A binder for this site on the Tctex-type dynein light chain from Pythiaceae had to cover a mostly helical surface where a few aliphatic side chains lie among carboxylates, amides and hydroxyls. Such polar groups are well solvated, and burying them costs energy unless the partner replaces the water they lose. None of these binders was made or assayed; all structures and binding effects were computed.

Target sequence: MPHNTKDFDFPLLKSDVTQIVQETVLSTLEGNAYDHKKVNDWTTTVAASCVDDLQKLSMNFKYIVTCFVRQRKGAGLELHSSSYWDEKTDGACIVSWENPTMSVVVSVYGIAITSSS

Starting nanobody (VHH, 124 residues): QVQLVESGGGLVQAGDSLRLACAASGITSSPYAMGWFRQAPGKEREYIARILWRLGITYYADSVKGRYTISRDNAKNTAYLQMNSLKPEDTANYYCAASREMRNLKTESGYDYWGQGTQVTVSS

In silico complex, binder last:
């Protein structure tokens, strides 16, 4: 566990954040085909579970997690975000996953909690 | 060569607690995850819990959530399953498992190594 000023550097957590997101997505979605009746519950579960696990990883950040699931039908998609934040401490981790019927993008944004707030 | 050895099983009364241990040997590097499954007579093996080894994050099946706690000791390469408020329905052979890599770890196919099992019997 980080023990100094690096404890407030979200980019340093990217590999851990990626693991948490990937585990959550697999636990929720693997083995399932796209199902419009269930997708709202799946996206809610993934986003909420990620937030819960992230705070266990580190309490030094505010987190925003978004979960996007779409049916694989060949249409194009472009997702973009912009942020005004502290580039030295704040950051984003974007994780993609897919199976034969659906494509998933989970975005995690970490904003360091600092004394200047 | 990885070997997993379970211990701590036995006969207990309903409402009692029991702690299972799973010691891993022959490991040159830490596993990705360790988990517990159980199998009652005439039933398929049921996922119970798992722990991601490096991060220490735990997950539980709904049937045991709130009653069971999985943990690990990195220094001893050992995973533990604390089972509280035991019920006759918890009677089963309990198996420890380990996975070398990220997979769907709620299924048996996600694990590379298995112990031989330890019997837990809960009388009413």
């Amino acid at each position: 566990m980080p023990h100094n000023t690096k404890d407030f550097d979200f980019p340093l957590l990217k590999s851990d954040v990626t693991q948490i997101v990937q585990e959550t997505v697999l636990s929720t979605l693997e083995g399932n085909a796209y199902d419009h009746k269930k997708v709202n519950d799946w996206t809610t579960t993934v986003a909420a579970s990620c937030v819960d696990d992230l705070q266990k990883l580190s309490m030094n950040f505010k987190y925003i997690v978004t979960c996007f699931v779409r049916q694989r039908k060949g249409a194009g998609l472009e997702l973009h975000s912009s942020s005004y934040w502290d580039e030295k401490t704040d950051g984003a981790c974007i994780v993609s996953w897919e199976n034969p019927t659906m494509s998933v993008v989970v975005s995690v944004y970490g904003i360091a909690i600092t004394s200047s707030s | 060569q990885v070997q997993l050895v379970e211990s701590g099983g036995g006969l207990v009364q309903a409402g009692d607690s029991l702690r299972l241990a799973c010691a891993a040997s022959g490991i040159t590097s830490s596993p990705y995850a360790m988990g517990w499954f159980r199998q009652a007579p005439g039933k398929e093996r049921e996922y119970i819990a798992r722990i991601l080894w490096r991060l220490g994050i735990t997950y539980y099946a709904d049937s045991v959530k709130g009653r069971y706690t999985i943990s690990r000791d990195n220094a001893k390469n050992t995973a533990y399953l604390q089972m509280n408020s035991l019920k006759p329905e918890d009677t089963a052979n309990y198996y420890c498992a380990a996975s070398r890599e990220m997979r769907n770890l709620k299924t048996e196919s996600g694990y590379d190594y298995w112990g031989q099992g330890t019997q837990v019997t809960v009388s009413s």

Residues were numbered sequentially along each chain, not by an antibody scheme. A script chose the mutations and applied them to the best design so far, called the reference. Initially this was the starting nanobody, which could not be placed reliably on the target.

The first mutant carried L55D in the binder's CDR2, where the leucine had no assignable contacts. Once the mutation was made, the predicted interaction was undermined. The placement remained uncertain, so no contact could explain the loss.

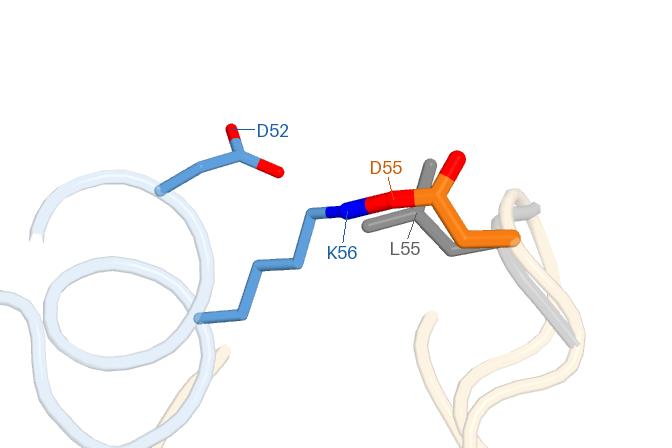
Binder mutation L55D, with the old binder laid onto the new pose, showing the old side chain in gray, the new one in orange and target D52 and K56 in blue. Throughout, dashed lines are the polar contacts of just the one model drawn; the discussion ignores those that don't recur across predictions.

R103Y replaced a CDR3 arginine, also without known partners, with a neutral aromatic residue. When placed in the reference, it shifted computed binding unfavorably. Again there was no dependable structure to interpret.

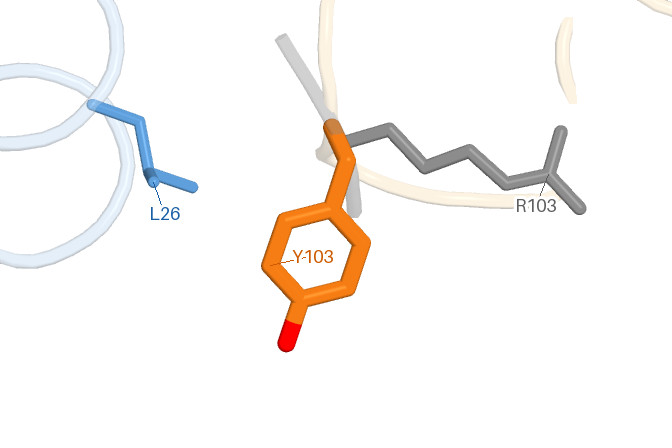
Binder mutation R103Y beside target L26.

Y59F removed the hydroxyl from a CDR2 tyrosine whose contacts were likewise undefined. This mutant was predicted to bind worse. It found no settled position either, and any role for the hydroxyl remained conjecture.

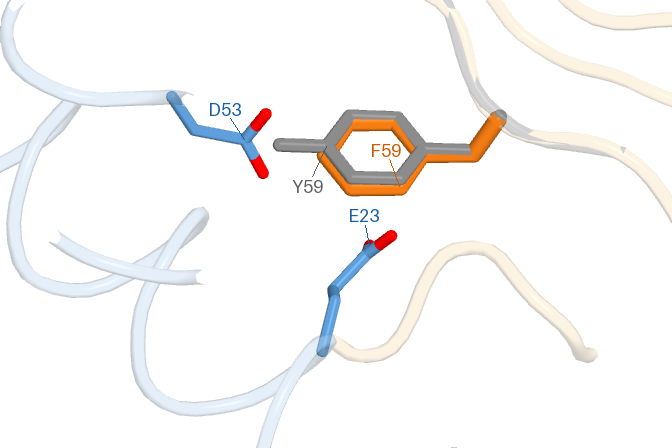
Binder mutation Y59F with target E23 and D53, the old binder laid onto the new pose.

I57L exchanged a CDR2 isoleucine, with no established contacts, for its isomer. Predicted affinity after the mutation stood far above that of the reference. The complex now had a well-defined arrangement, with binder L57 resting against target I20, D53 and K56. Since size and hydrophobicity were essentially unchanged, shape was the likely cause: moving the branch one carbon outward may have let the side chain fit between target I20 and the methylenes of K56. This mutant became the reference.

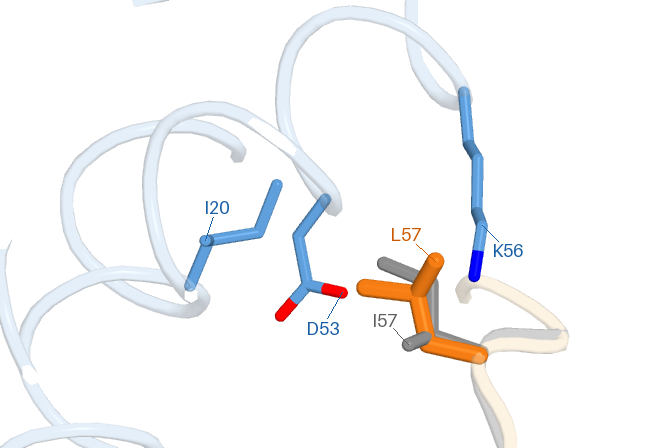
Binder mutation I57L among target I20, D53 and K56.

L57T put threonine in place of that leucine, which lay against target I20, D53 and K56. Modelled binding under this mutation was severely impaired, and the binder no longer docked convincingly. Threonine is smaller and more polar than leucine and, like isoleucine, branches at the beta carbon. Both comparisons suggested that this spot needed nonpolar bulk farther from the backbone.

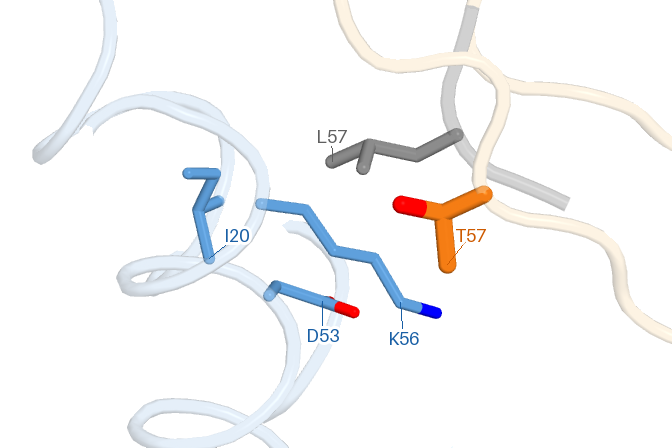
Binder mutation L57T with target I20, D53 and K56.

L55I altered the binder leucine that covered target D16, Q19 and I20. As a result, predicted affinity decreased sharply, and no reliable pose remained. Hydrophobicity alone seemed insufficient here too; beta branching may have spoiled the fit or disturbed the loop.

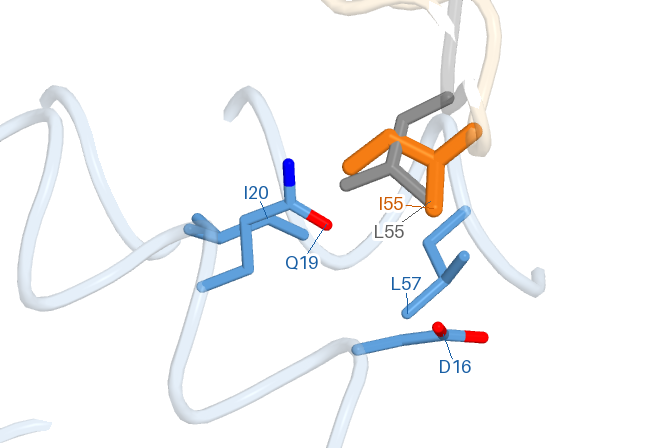
Binder mutation L55I with the target's D16, Q19, I20 and L57.

The next mutant combined R54L and R103Y. Binder R54 had formed a salt bridge with target D16 and a hydrogen bond to Q19, whereas R103 only grazed target E23, L26 and E30. Once both mutations were made, the computed interaction was badly undermined, leaving no trustworthy contacts. Leucine cannot pair with a carboxylate, which made the lost bridge a plausible cause. However, R103Y had been unfavorable alone in the starting design, and the two effects could not be separated.

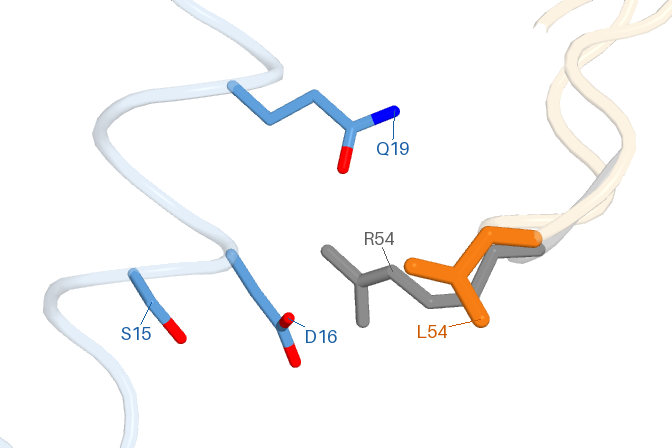
Binder mutation R54L with target S15, D16 and Q19, the mutant laid onto the earlier design's pose.

M102T shortened a CDR3 methionine that stretched across target Q19, Q22 and L26. When placed in the reference, it shifted predicted binding strongly for the worse, and the pose became uncertain. In this particular background, the interface may have depended on methionine's long, flexible reach.

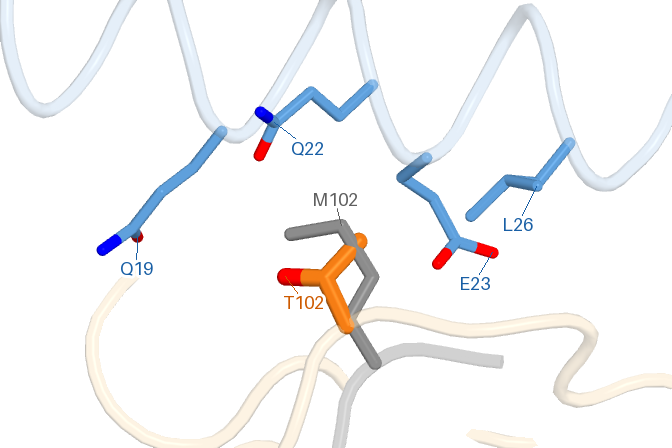
Binder mutation M102T with target Q19, Q22, E23 and L26.

Y59F was then paired with K106R. Binder Y59 lay against target E23 and D53 and hydrogen bonded to the latter, while K106 in CDR3 touched target S27. The double mutant was expected to bind far worse, and its position on the target was unresolved. Phenylalanine cannot make that hydrogen bond, an explanation consistent with the earlier Y59F result, although the bulkier arginine at 106 could also have contributed.

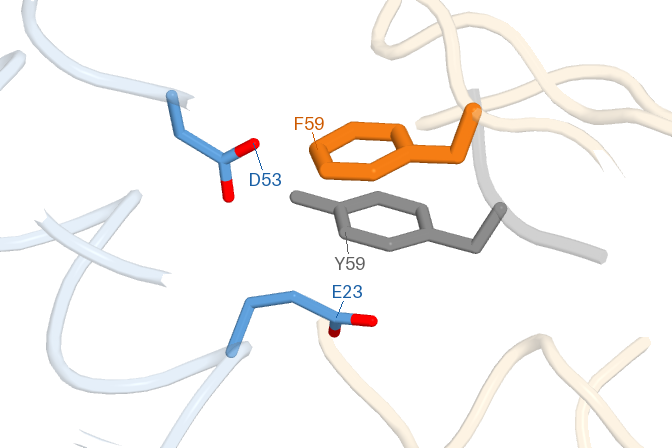
Binder mutation Y59F beside target E23 and D53.

L55P placed proline where the binder's leucine met target D16, Q19 and I20. Computed affinity after the mutation stood far below that of the reference, with no credible docking. Proline has less reach and restricts the backbone, and either could have mattered. Leucine had now outperformed aspartate, isoleucine and proline at this position.

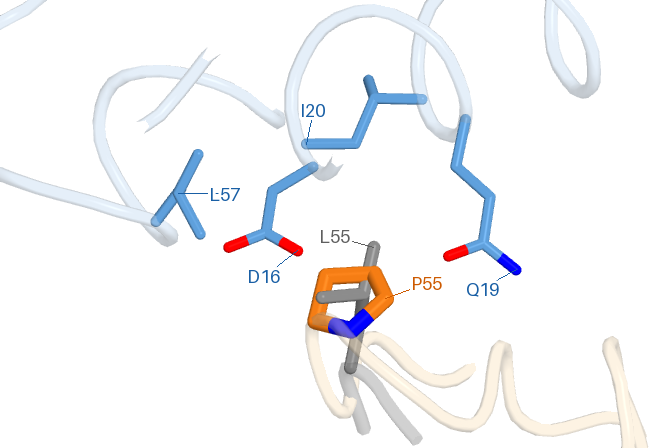
Binder mutation L55P with the target's D16, Q19, I20 and L57.

Y59R replaced the tyrosine that contacted target E23 and hydrogen bonded to D53. Predicted binding under this mutation was improved. Binder R59 formed salt bridges with both carboxylates, and it also touched and hydrogen bonded to target T24. Its guanidinium probably suited the acidic patch because it kept the hydrogen-bond donation that phenylalanine lacked while adding positive charge.

Other contacts shifted as well. Binder M102 and L105 came against target E23, and binder N104 gained a hydrogen bond to the backbone of target L26. Binder Y32 lost its hydrogen bond to target E23, L52 lost contact with that same glutamate, and L55 parted from target Q19. The reference now carried I57L and Y59R.

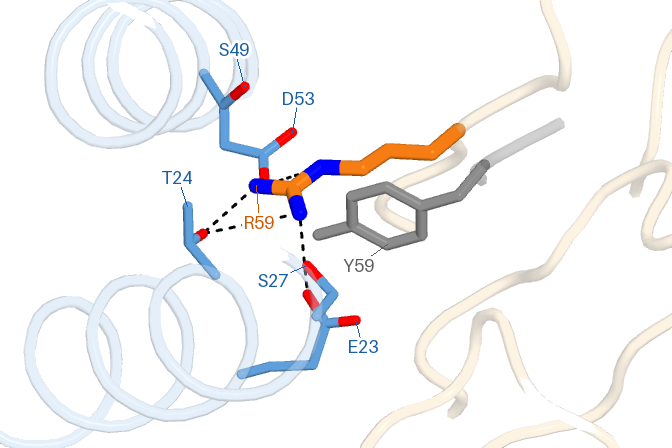
Binder mutation Y59R with target E23, T24, S27, S49 and D53.

R59L and K106Q together removed two positive charges, from the arginine that engaged target E23, T24 and D53 and the lysine beside target S27. As a result, modelled affinity decreased steeply, and the complex lost its defined geometry. Leucine would have left the two acids without one of their charged partners, a likely penalty, though K106Q was not examined alone.

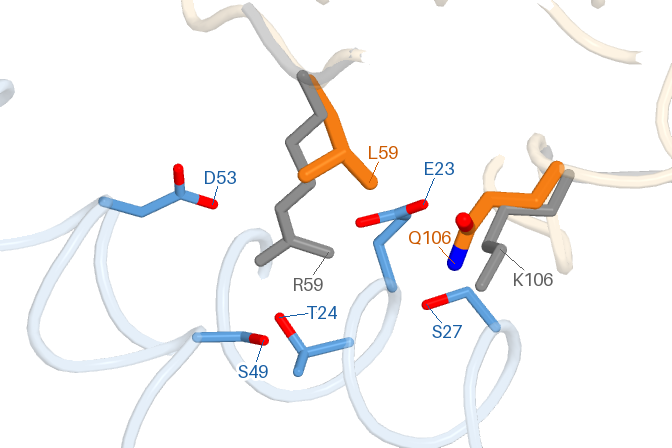
Binder mutations R59L and K106Q with target E23, T24, S27, S49 and D53, the mutant laid onto the earlier design's pose.

R103S trimmed an arginine that only brushed target E23 and L26. Once it was made, the predicted interaction was weakened. The serine made marginal contact with target L26 and E30. Binder N104 gained a backbone hydrogen bond with target E30 but lost both its hydrogen bond and its packing with L26, and binder R59 no longer packed against target T24. Despite its slight contact, R103 may have helped position the loop or attracted the acidic surface from a distance. Either role would also fit the R103Y result.

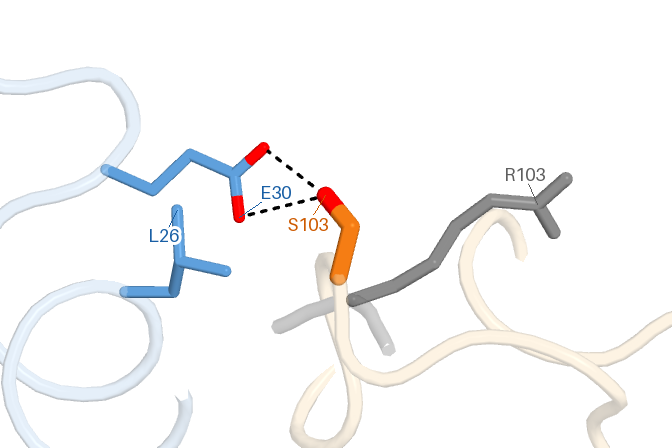
Binder mutation R103S with target L26 and E30.

M102T returned alongside L105Y. In the reference, binder M102 contacted target Q22, E23 and L26, and binder L105 touched E23. The pair, when placed in the reference, shifted computed binding favorably. T102 retained target Q22 and E23 but not L26, while Y105 lay against E23. Binder R54 lost its hydrogen bond to target Q19, and R59 its packing against target T24.

These contacts did not explain the gain. Tyrosine may have offered a broader surface that compensated for the shorter threonine, but Y59R had also arrived since M102T was tried alone, so neither new mutation could be credited separately. Both were carried into the reference.

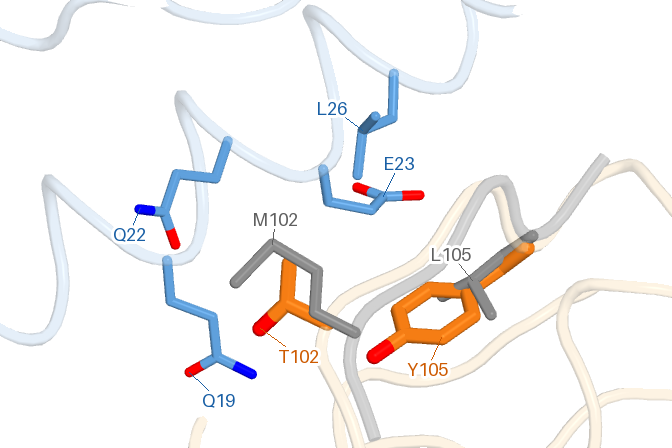
Binder mutations M102T and L105Y with target Q19, Q22, E23 and L26.

K106S shortened the lysine that rested on target S27. This mutant was predicted to bind worse. Serine scarcely reached S27, suggesting that lysine's length, and perhaps its charge, had been useful. The unfavorable double mutants containing K106R or K106Q were compatible with a preference for lysine but did not establish it.

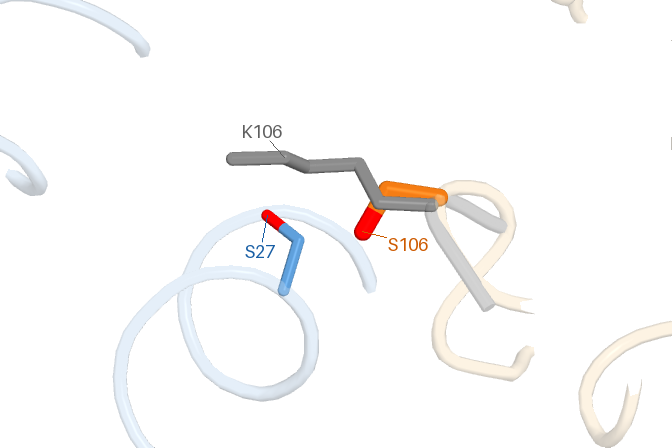
Binder mutation K106S beside target S27.

The best design overall carried I57L, Y59R, M102T and L105Y. It had a confidently modelled interface and was predicted to bind far better than the starting nanobody.

Final sequence: QVQLVESGGGLVQAGDSLRLACAASGITSSPYAMGWFRQAPGKEREYIARILWRLGLTRYADSVKGRYTISRDNAKNTAYLQMNSLKPEDTANYYCAASRETRNYKTESGYDYWGQGTQVTVSS

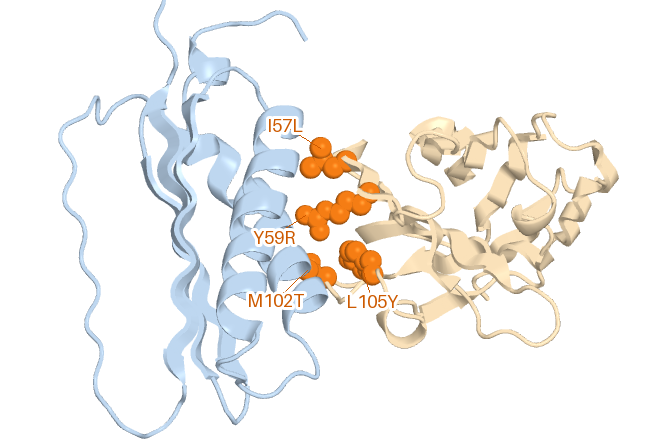
The whole final complex, with the target in pale blue, the binder in pale orange and side chains that differ from the start as orange spheres.

Taken together, the predictions favored a binder whose CDR2 met the target's acids with arginines and covered its I20 with leucines. Binder R59 and the unvaried R50 both formed salt bridges with target E23 and D53, while binder R54 paired with target D16. Positions 55 and 57 each preferred leucine, and even isoleucine was a much poorer substitute.

In CDR3, the predictions favored keeping R103 at the edge of the interface and K106 against target S27, with binder N104 lying over target L26 and S27. Threonine at 102 was favored only in the design that also held Y105 and R59. The changes to avoid, by these calculations, were beta-branched residues at 55 or 57, aspartate or proline at 55, a side chain unable to donate hydrogen bonds at 59, and removal of the binder's positive charges along this acidic surface.